User: Here is the target, a DUF7878 domain-containing protein from Macrococcus: MDMNSFSVNYRFTSNFNRLSFSERMDVANLYLIEGILVIKIGDKVYFEEDVALLEFWILLDRWLKNIESENIRAFRYYTLEMDDNIPLFSLIPYQDKFLIEVIEVKEMAANLLPQDKVIEAFKKVHSHLYNDIQNHYGIYIDDYLDKVPF

And the starting minibinder: NIQKYMEQKDEIIEELFALGDPFFEKLEEAEEEYAGSSEEALEAAEEAIEEEFADGFAALDEKWVVTGEKLMEARRNQ

Modelled complex:
């Protein structure tokens, strides 16, 4: 099976210039950092949802740290903005691949993607989003890593 | 309910992996067999393997869509 391109992209939807200094210090207001997260396989959009991008980054950072320790585990994106115990999407390891799981996917075999391509795409988004949050909101995510309720 | 359909999705994933095992083994064997061959010969061999497994993957896709629709309905009624 030939691998289609795999990409993860985002764009902010929140107002960058509206957070006051005191709002940035309140952990609950960090959920105001929102945007559209998009996952494509080839030209098909498999995931496109408005998410709390800072929450997403922190959960992604934790998963990538496990990857760096060669602890390949599933990534299941549960958001505190929902309480239905259904992940927004999941990456499930299988051989040297991940299955990307979304509820309404019709072509499961096409969603078996090489682990190196998936990890590369998520590392890219992890790096870019970290810098963008700092540049646009003046927030150093590292200050919040062990203070979030998730 | 939601838990029931999440368990059904897990079972479908296990079936997918069980079908995937022989599928990817055959693709690997074709890459070895055709290593000295033209790109076109390898592509033809891989297409034949994909055709062999297509009905199995299509059946799993159908189960996945049906279960996902039920899960989304259960989610909306929560």
């Amino acid at each position: 099976m030939d691998m289609n391109s795999f990409s993860v992209n985002y764009r902010f939807t929140s107002n960058f210039n509206r957070l006051s200094f005191s709002e940035r210090m309140d952990v609950a207001n960090l959920y105001l950092i929102e945007g559209i997260l998009v996952i494509k396989i080839g030209d098909k959009v498999y995931f496109e949802e408005d998410v709390a991008l800072l929450e997403f980054w922190i959960l992604l950072d934790r998963w990538l740290k496990n990857i760096e320790s060669e602890n390949i585990r599933a990534f299941r994106y549960y958001t505190l903005e929902m309480d239905d115990n259904i992940p927004l999407f999941s990456l499930i390891p299988y051989q040297d691949k991940f299955l990307i799981e979304v509820i309404e996917v019709k072509e499961m075999a096409a969603n078996l993607l090489p682990q190196d391509k998936v990890i590369e795409a998520f590392k890219k988004v992890h790096s870019h989003l970290y810098n963008d949050i700092q540049n646009h909101y003046g927030i150093y995510i590292d200050d919040y890593l062990d203070k979030v309720p998730f | 309910n939601i838990q029931k359909y999440m368990e059904q999705k897990d079972e479908i994933i296990e079936e997918l992996f069980a079908l995937g095992d022989p599928f990817f083994e055959k693709l690997e064997e074709a890459e070895e067999e055709y290593a000295g061959s033209s790109e076109e010969a390898l592509e033809a061999a891989e297409e034949a393997i994909e055709e062999e497994f297509a009905d199995g993957f299509a059946a799993l896709d159908e189960k996945w869509v049906v279960t996902g629709e039920k899960l989304m309905e259960a989610r909306r009624n929560q």

How does it sit?

Expert: Two binder helices lie against the target's strands and loops. On the first, F17 rests against the target's I92, Y94 and L99, with L16, D21 and F24 nearby. On the second, W64 meets the target's E101, V105 and M108, and R75 pairs with its D84. All structures and outcomes here are computed predictions, and real binding may differ.

User: The starting design is our reference. The first candidate has F17→L and E50→L. Besides its side-chain contacts, F17 makes a backbone hydrogen bond to the target's Y94; E50 has no consistent partner. Is predicted binding increased, decreased or unchanged?

Expert: Greatly decreased, with no reliable placement on the target. Leucine may underfill the ring's space, though E50→L could contribute.

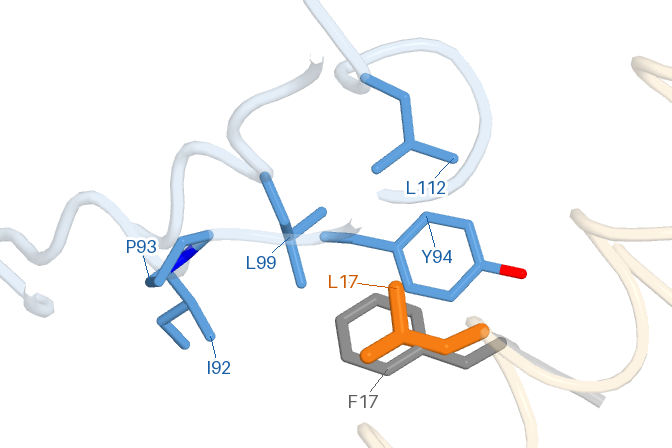
F17→L beside the target's I92, Y94 and L99, with the old side chain gray, the new one orange and target residues blue. Each close-up shows one of several predicted models, with close polar atoms joined by dashes; the discussion ignores those that don't recur across predictions.

User: Binder L16 touches the target's L99, M108 and L112. Does L16→F gain or lose predicted affinity?

Expert: Neither; it stays about the same. The ring keeps those neighbours and adds the target's A109, but binder F57 loses that same residue and W64 loses the target's V105. Gains and losses may cancel.

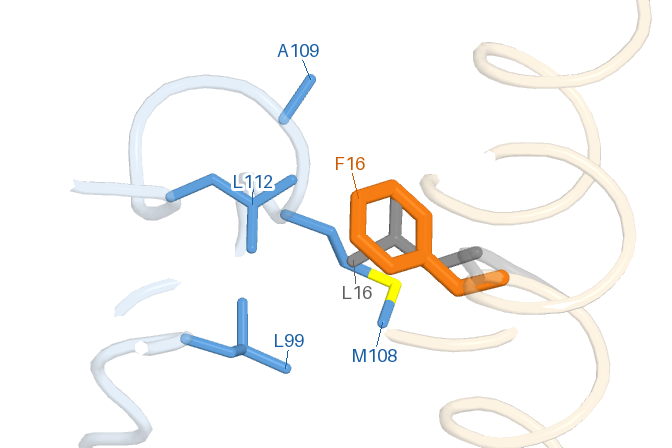
L16→F among the target's L99, M108, A109 and L112.

User: Binder M6 grazes the target's P87, and F17 lies against its I92, Y94 and L99. What happens with M6→F and F17→Y?

Expert: Predicted affinity falls sharply, and the binding position becomes uncertain. Tyrosine's hydroxyl may be unwelcome among nonpolar side chains, or the new ring at position 6 may crowd the interface.

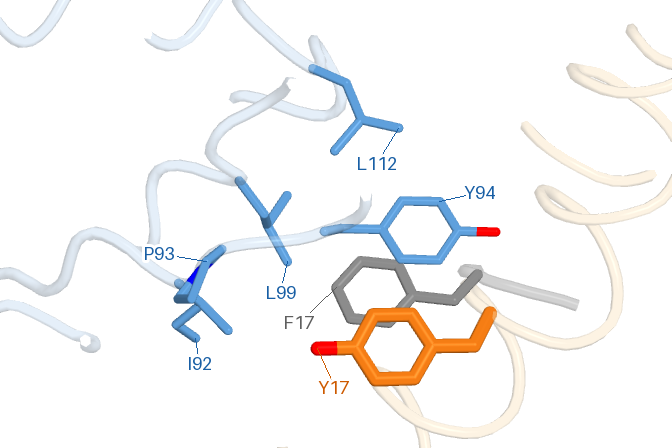
F17→Y near the target's I92, Y94 and L99.

User: Binder K9 forms a salt bridge with the target's E101. True or false: with K9→P, predicted binding is weaker than the reference's.

Expert: True, by a wide margin. Proline only brushes E101, while binder L16 and W64 lose the target's L112 and V105, respectively. Lacking a backbone amide hydrogen, proline probably disturbs the first helix.

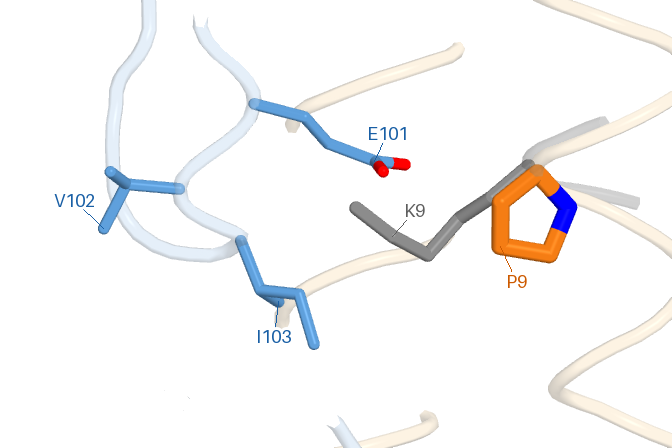
K9→P beside the target's E101, V102 and I103.

User: Characterise L16→M with V65→K. L16 meets the target's L99, M108 and L112, and V65 its K106.

Expert: Impaired binding is predicted. Methionine keeps leucine's partners, but K65 finds no stable contact, and binder R75 leaves the target's I86. A positive charge near K106 may be unfavourable, although neither change is tried alone.

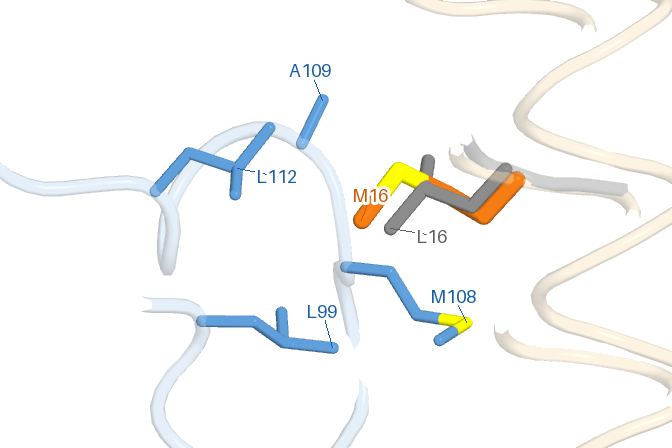
L16→M with the target's L99, M108, A109 and L112.

User: Now F17→I with G68→Y. F17 nestles against the target's I92, Y94 and L99, while G68 skims its I103. How would you classify the effect?

Expert: Predicted binding is greatly decreased, with no dependable bound arrangement. Branched isoleucine may be a poor substitute for a flat ring, and tyrosine may not fit where glycine sat. Either could be responsible.

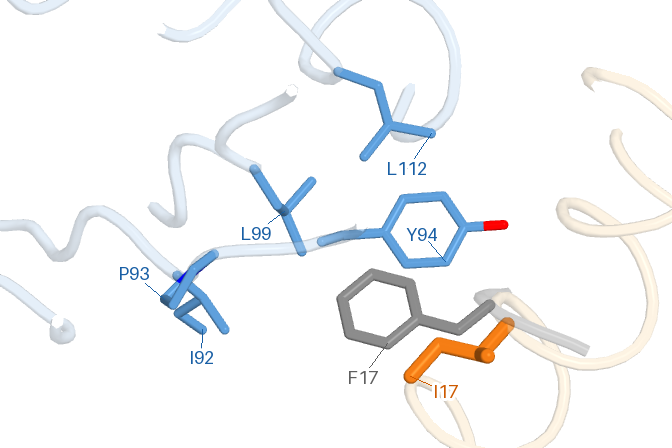
F17→I, laid onto the reference's pose, near the target's I92, Y94 and L99.

User: K9→N replaces the lysine paired with the target's E101. Does it gain or lose affinity?

Expert: Neither, in the prediction. Asparagine hydrogen-bonds to E101, and small contacts elsewhere come and go. The salt bridge itself seems dispensable.

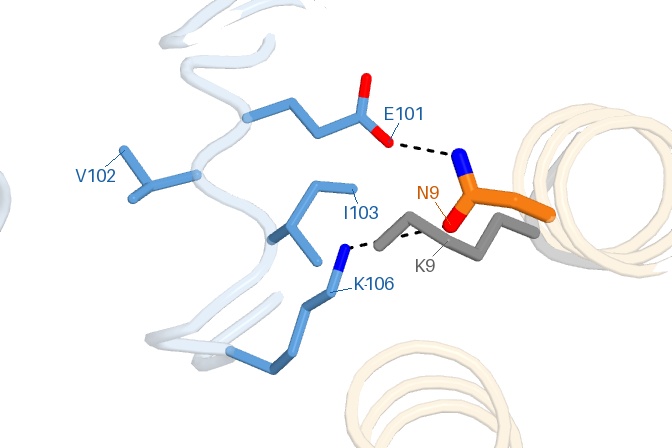
K9→N near the target's E101, I103 and K106.

User: What happens to affinity when that same E101 partner is changed by K9→M?

Expert: It is predicted to rise, and this candidate becomes the reference. M9 leans on the target's I103, while binder M6 and I13 gain its I86 and E101, respectively. Nonpolar contact with I103 apparently serves better than the charge pair, even though a few contacts lapse and binder D10 now lies near the like-charged E101.

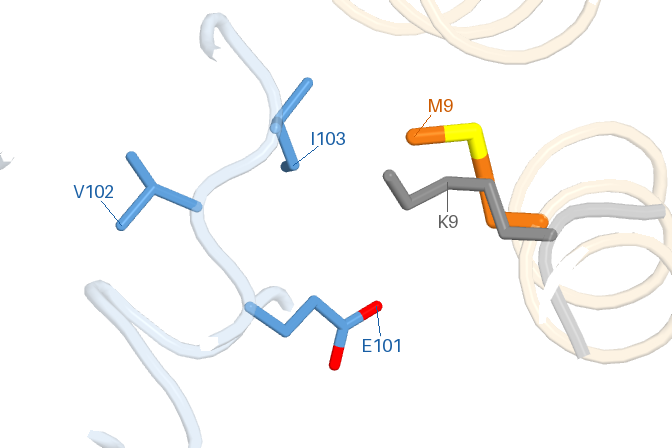
K9→M beside the target's E101, V102 and I103.

User: Binder I13 now touches the target's L99 and E101, and V65 its K106. True or false: adding I13→T and V65→G weakens binding.

Expert: False; predicted binding improves, and both changes join K9→M in the reference. T13 hydrogen-bonds to E101, and the close approach of binder D10 to that acid disappears. G65 hardly reaches K106, which binder W64 now contacts. A hydroxyl plausibly suits the carboxylate, and glycine may make room for tryptophan, but the credit cannot be divided.

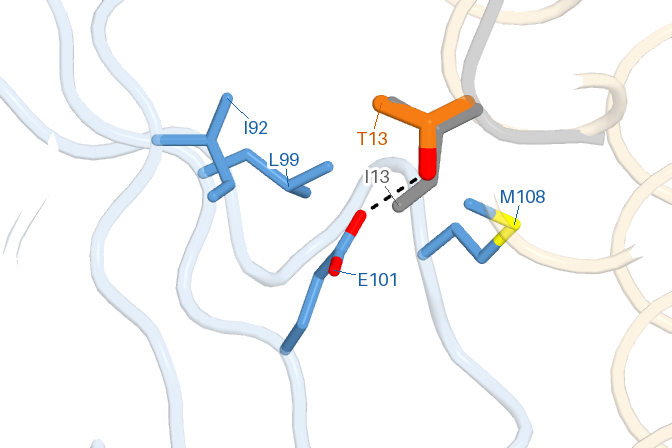
I13→T among the target's I92, L99, E101 and M108.

User: Binder D21 hydrogen-bonds to the target's Y94 and Q95, and F24 lies against its Y94, K97 and L112. Characterise D21→A with F24→V.

Expert: Severely impaired binding is expected. A21 only grazes Y94 and Q95, V24 has no lasting contact, and binder G20 loses its backbone bond to Y94. Removing both polar bonds and aromatic cover probably loosens this end of the interface.

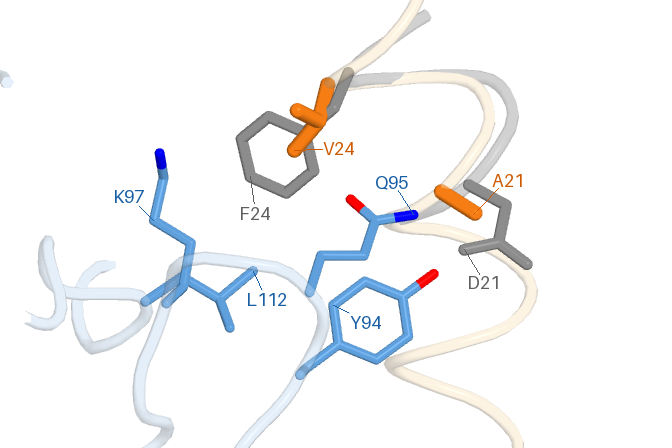
F24→V and D21→A near the target's Y94, Q95, K97 and L112.

User: Binder I2 rests on the target's I86. Classify the effect of I2→V.

Expert: Essentially unchanged in the prediction. Valine still reaches I86, so the extra carbon seems to matter little. The reference keeps isoleucine.

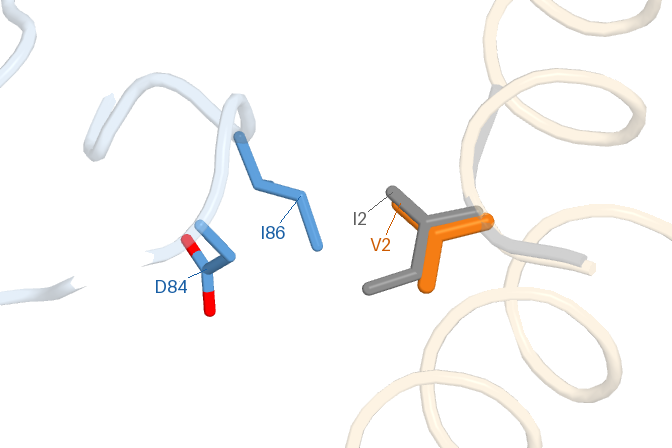
I2→V beside the target's D84 and I86.

User: M9 contacts the target's I103, and F17 its I92, Y94 and L99. Does M9→F with F17→M gain or lose affinity?

Expert: It loses a great deal of predicted affinity. F9 still meets I103, and M17 retains Y94 but lets go of I92 and L99. Binder G20, W64 and M72 also shed contacts. The missing ring at 17 is a likely cause, though added bulk at 9 may share the blame.

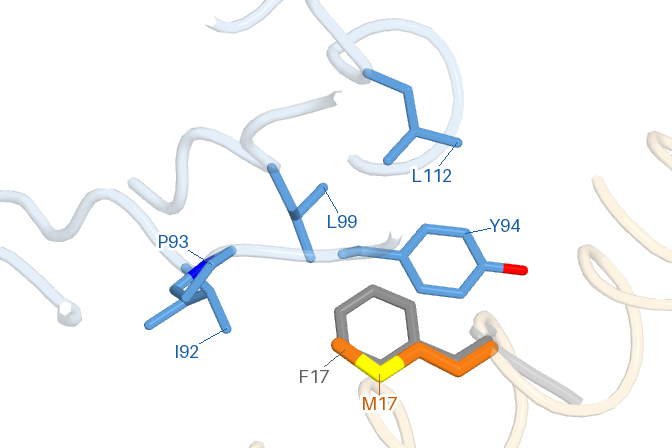
F17→M near the target's I92, Y94 and L99.

User: Binder N1, ahead of the first helix, has no regular target partner. What happens with N1→D?

Expert: Predicted affinity holds steady, and the reference stands. Aspartate finds no partner either, so the new charge probably lies too far away to matter.

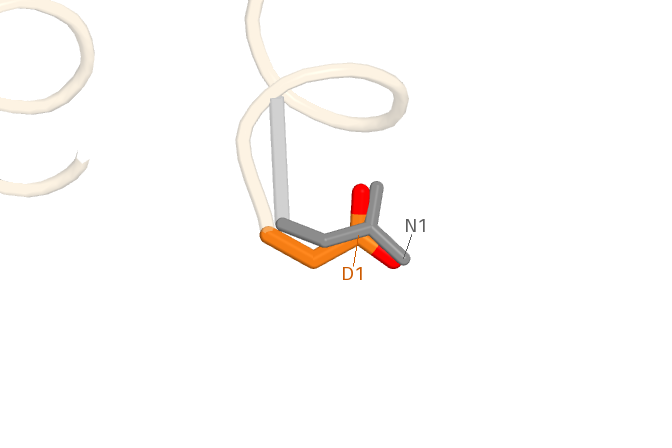
N1→D, with no target residue close enough to be drawn.

User: Back to M9, which sits against the target's I103. True or false: M9→L binds less well than the reference.

Expert: False; it is predicted to bind about as well. Leucine keeps the I103 contact, suggesting that medium-sized nonpolar bulk matters more than methionine's sulfur. The reference retains M9.

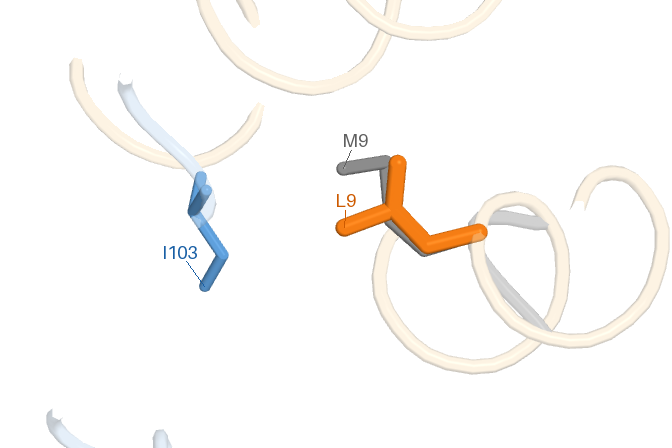
M9→L against the target's I103.

User: Binder E50 brushes the target's M1. W64 touches its E101, I103, K106 and M108 and hydrogen-bonds to the backbone of V105. Characterise E50→P with W64→F.

Expert: Impaired binding, as modelled. P50 has no steady contact, and F64 keeps only E101 and M108. Phenylalanine is smaller and lacks tryptophan's ring NH, which probably explains the lost contacts and hydrogen bond. Proline may also strain the second helix.

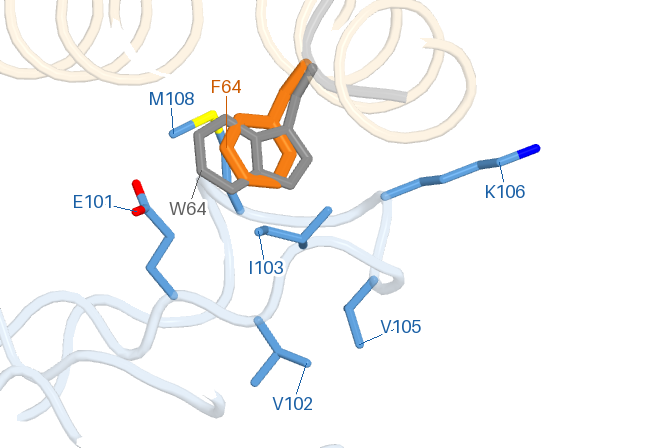
W64→F among the target's E101, I103, V105, K106 and M108.

User: L16 now touches the target's L99 and M108, while R75 forms a salt bridge with its D84 and lies against I86. Classify L16→Y with R75→K.

Expert: Predicted binding is decreased. Y16 keeps leucine's partners, adds the target's A109 and L112, and hydrogen-bonds to the backbone of M108 and A109. K75 retains arginine's contacts. Binder I12 loses M108 and W64 loses K106, hinting at crowding, but the contacts do not clearly explain the decline.

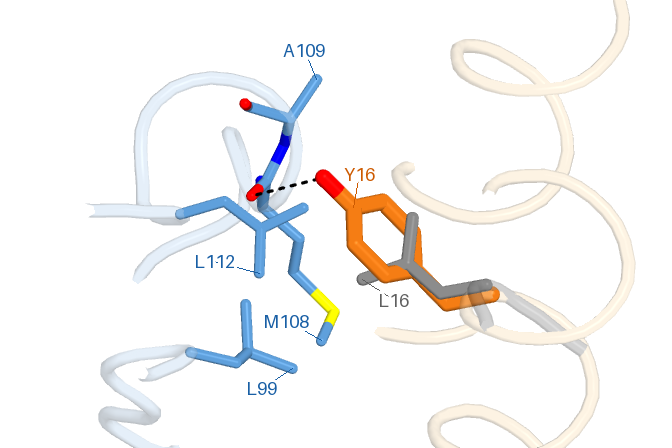
L16→Y among the target's L99, M108, A109 and L112.

User: Which design comes out best overall?

Expert: The one carrying K9→M, I13→T and V65→G: NIQKYMEQMDEITEELFALGDPFFEKLEEAEEEYAGSSEEALEAAEEAIEEEFADGFAALDEKWGVTGEKLMEARRNQ

It is predicted to bind better than the starting design, with a confidently modelled interface.

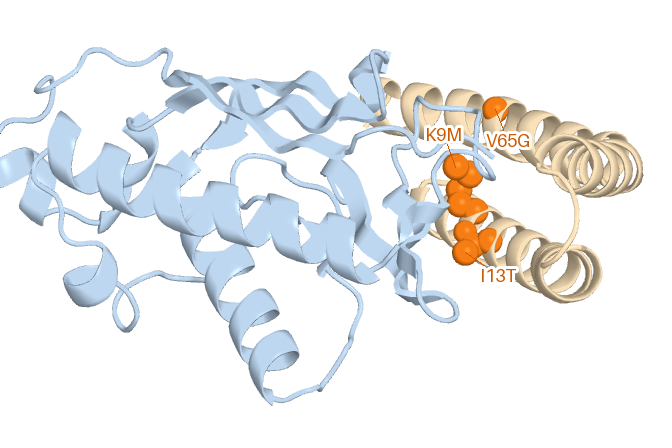
The final complex, with the target pale blue, the binder pale orange and side chains that differ from the start as orange spheres.

User: What does this target want from a binder?

Expert: The predictions favor aromatic anchors with well-placed polar partners. Keep binder F17 against the target's I92, Y94 and L99: every candidate replacing it fares far worse, though each also carries another change. Keep D21 and F24 around the target's Y94, and W64 across its E101 to M108 stretch; that evidence also comes from paired changes.

At binder position 9, the predictions favor methionine or leucine facing the target's I103. Threonine at 13, bonding to the target's E101, is favored together with glycine at 65. Position 16 accepts leucine or phenylalanine, and R75 supplies a positive partner for the target's D84. Positions 1 and 2 tolerate the conservative changes tried.

Avoid proline within the helices, especially at 9. Treat lysine at 65, bulk at 68 and tyrosine at 16 with caution, since each appears in a candidate with weaker predicted binding.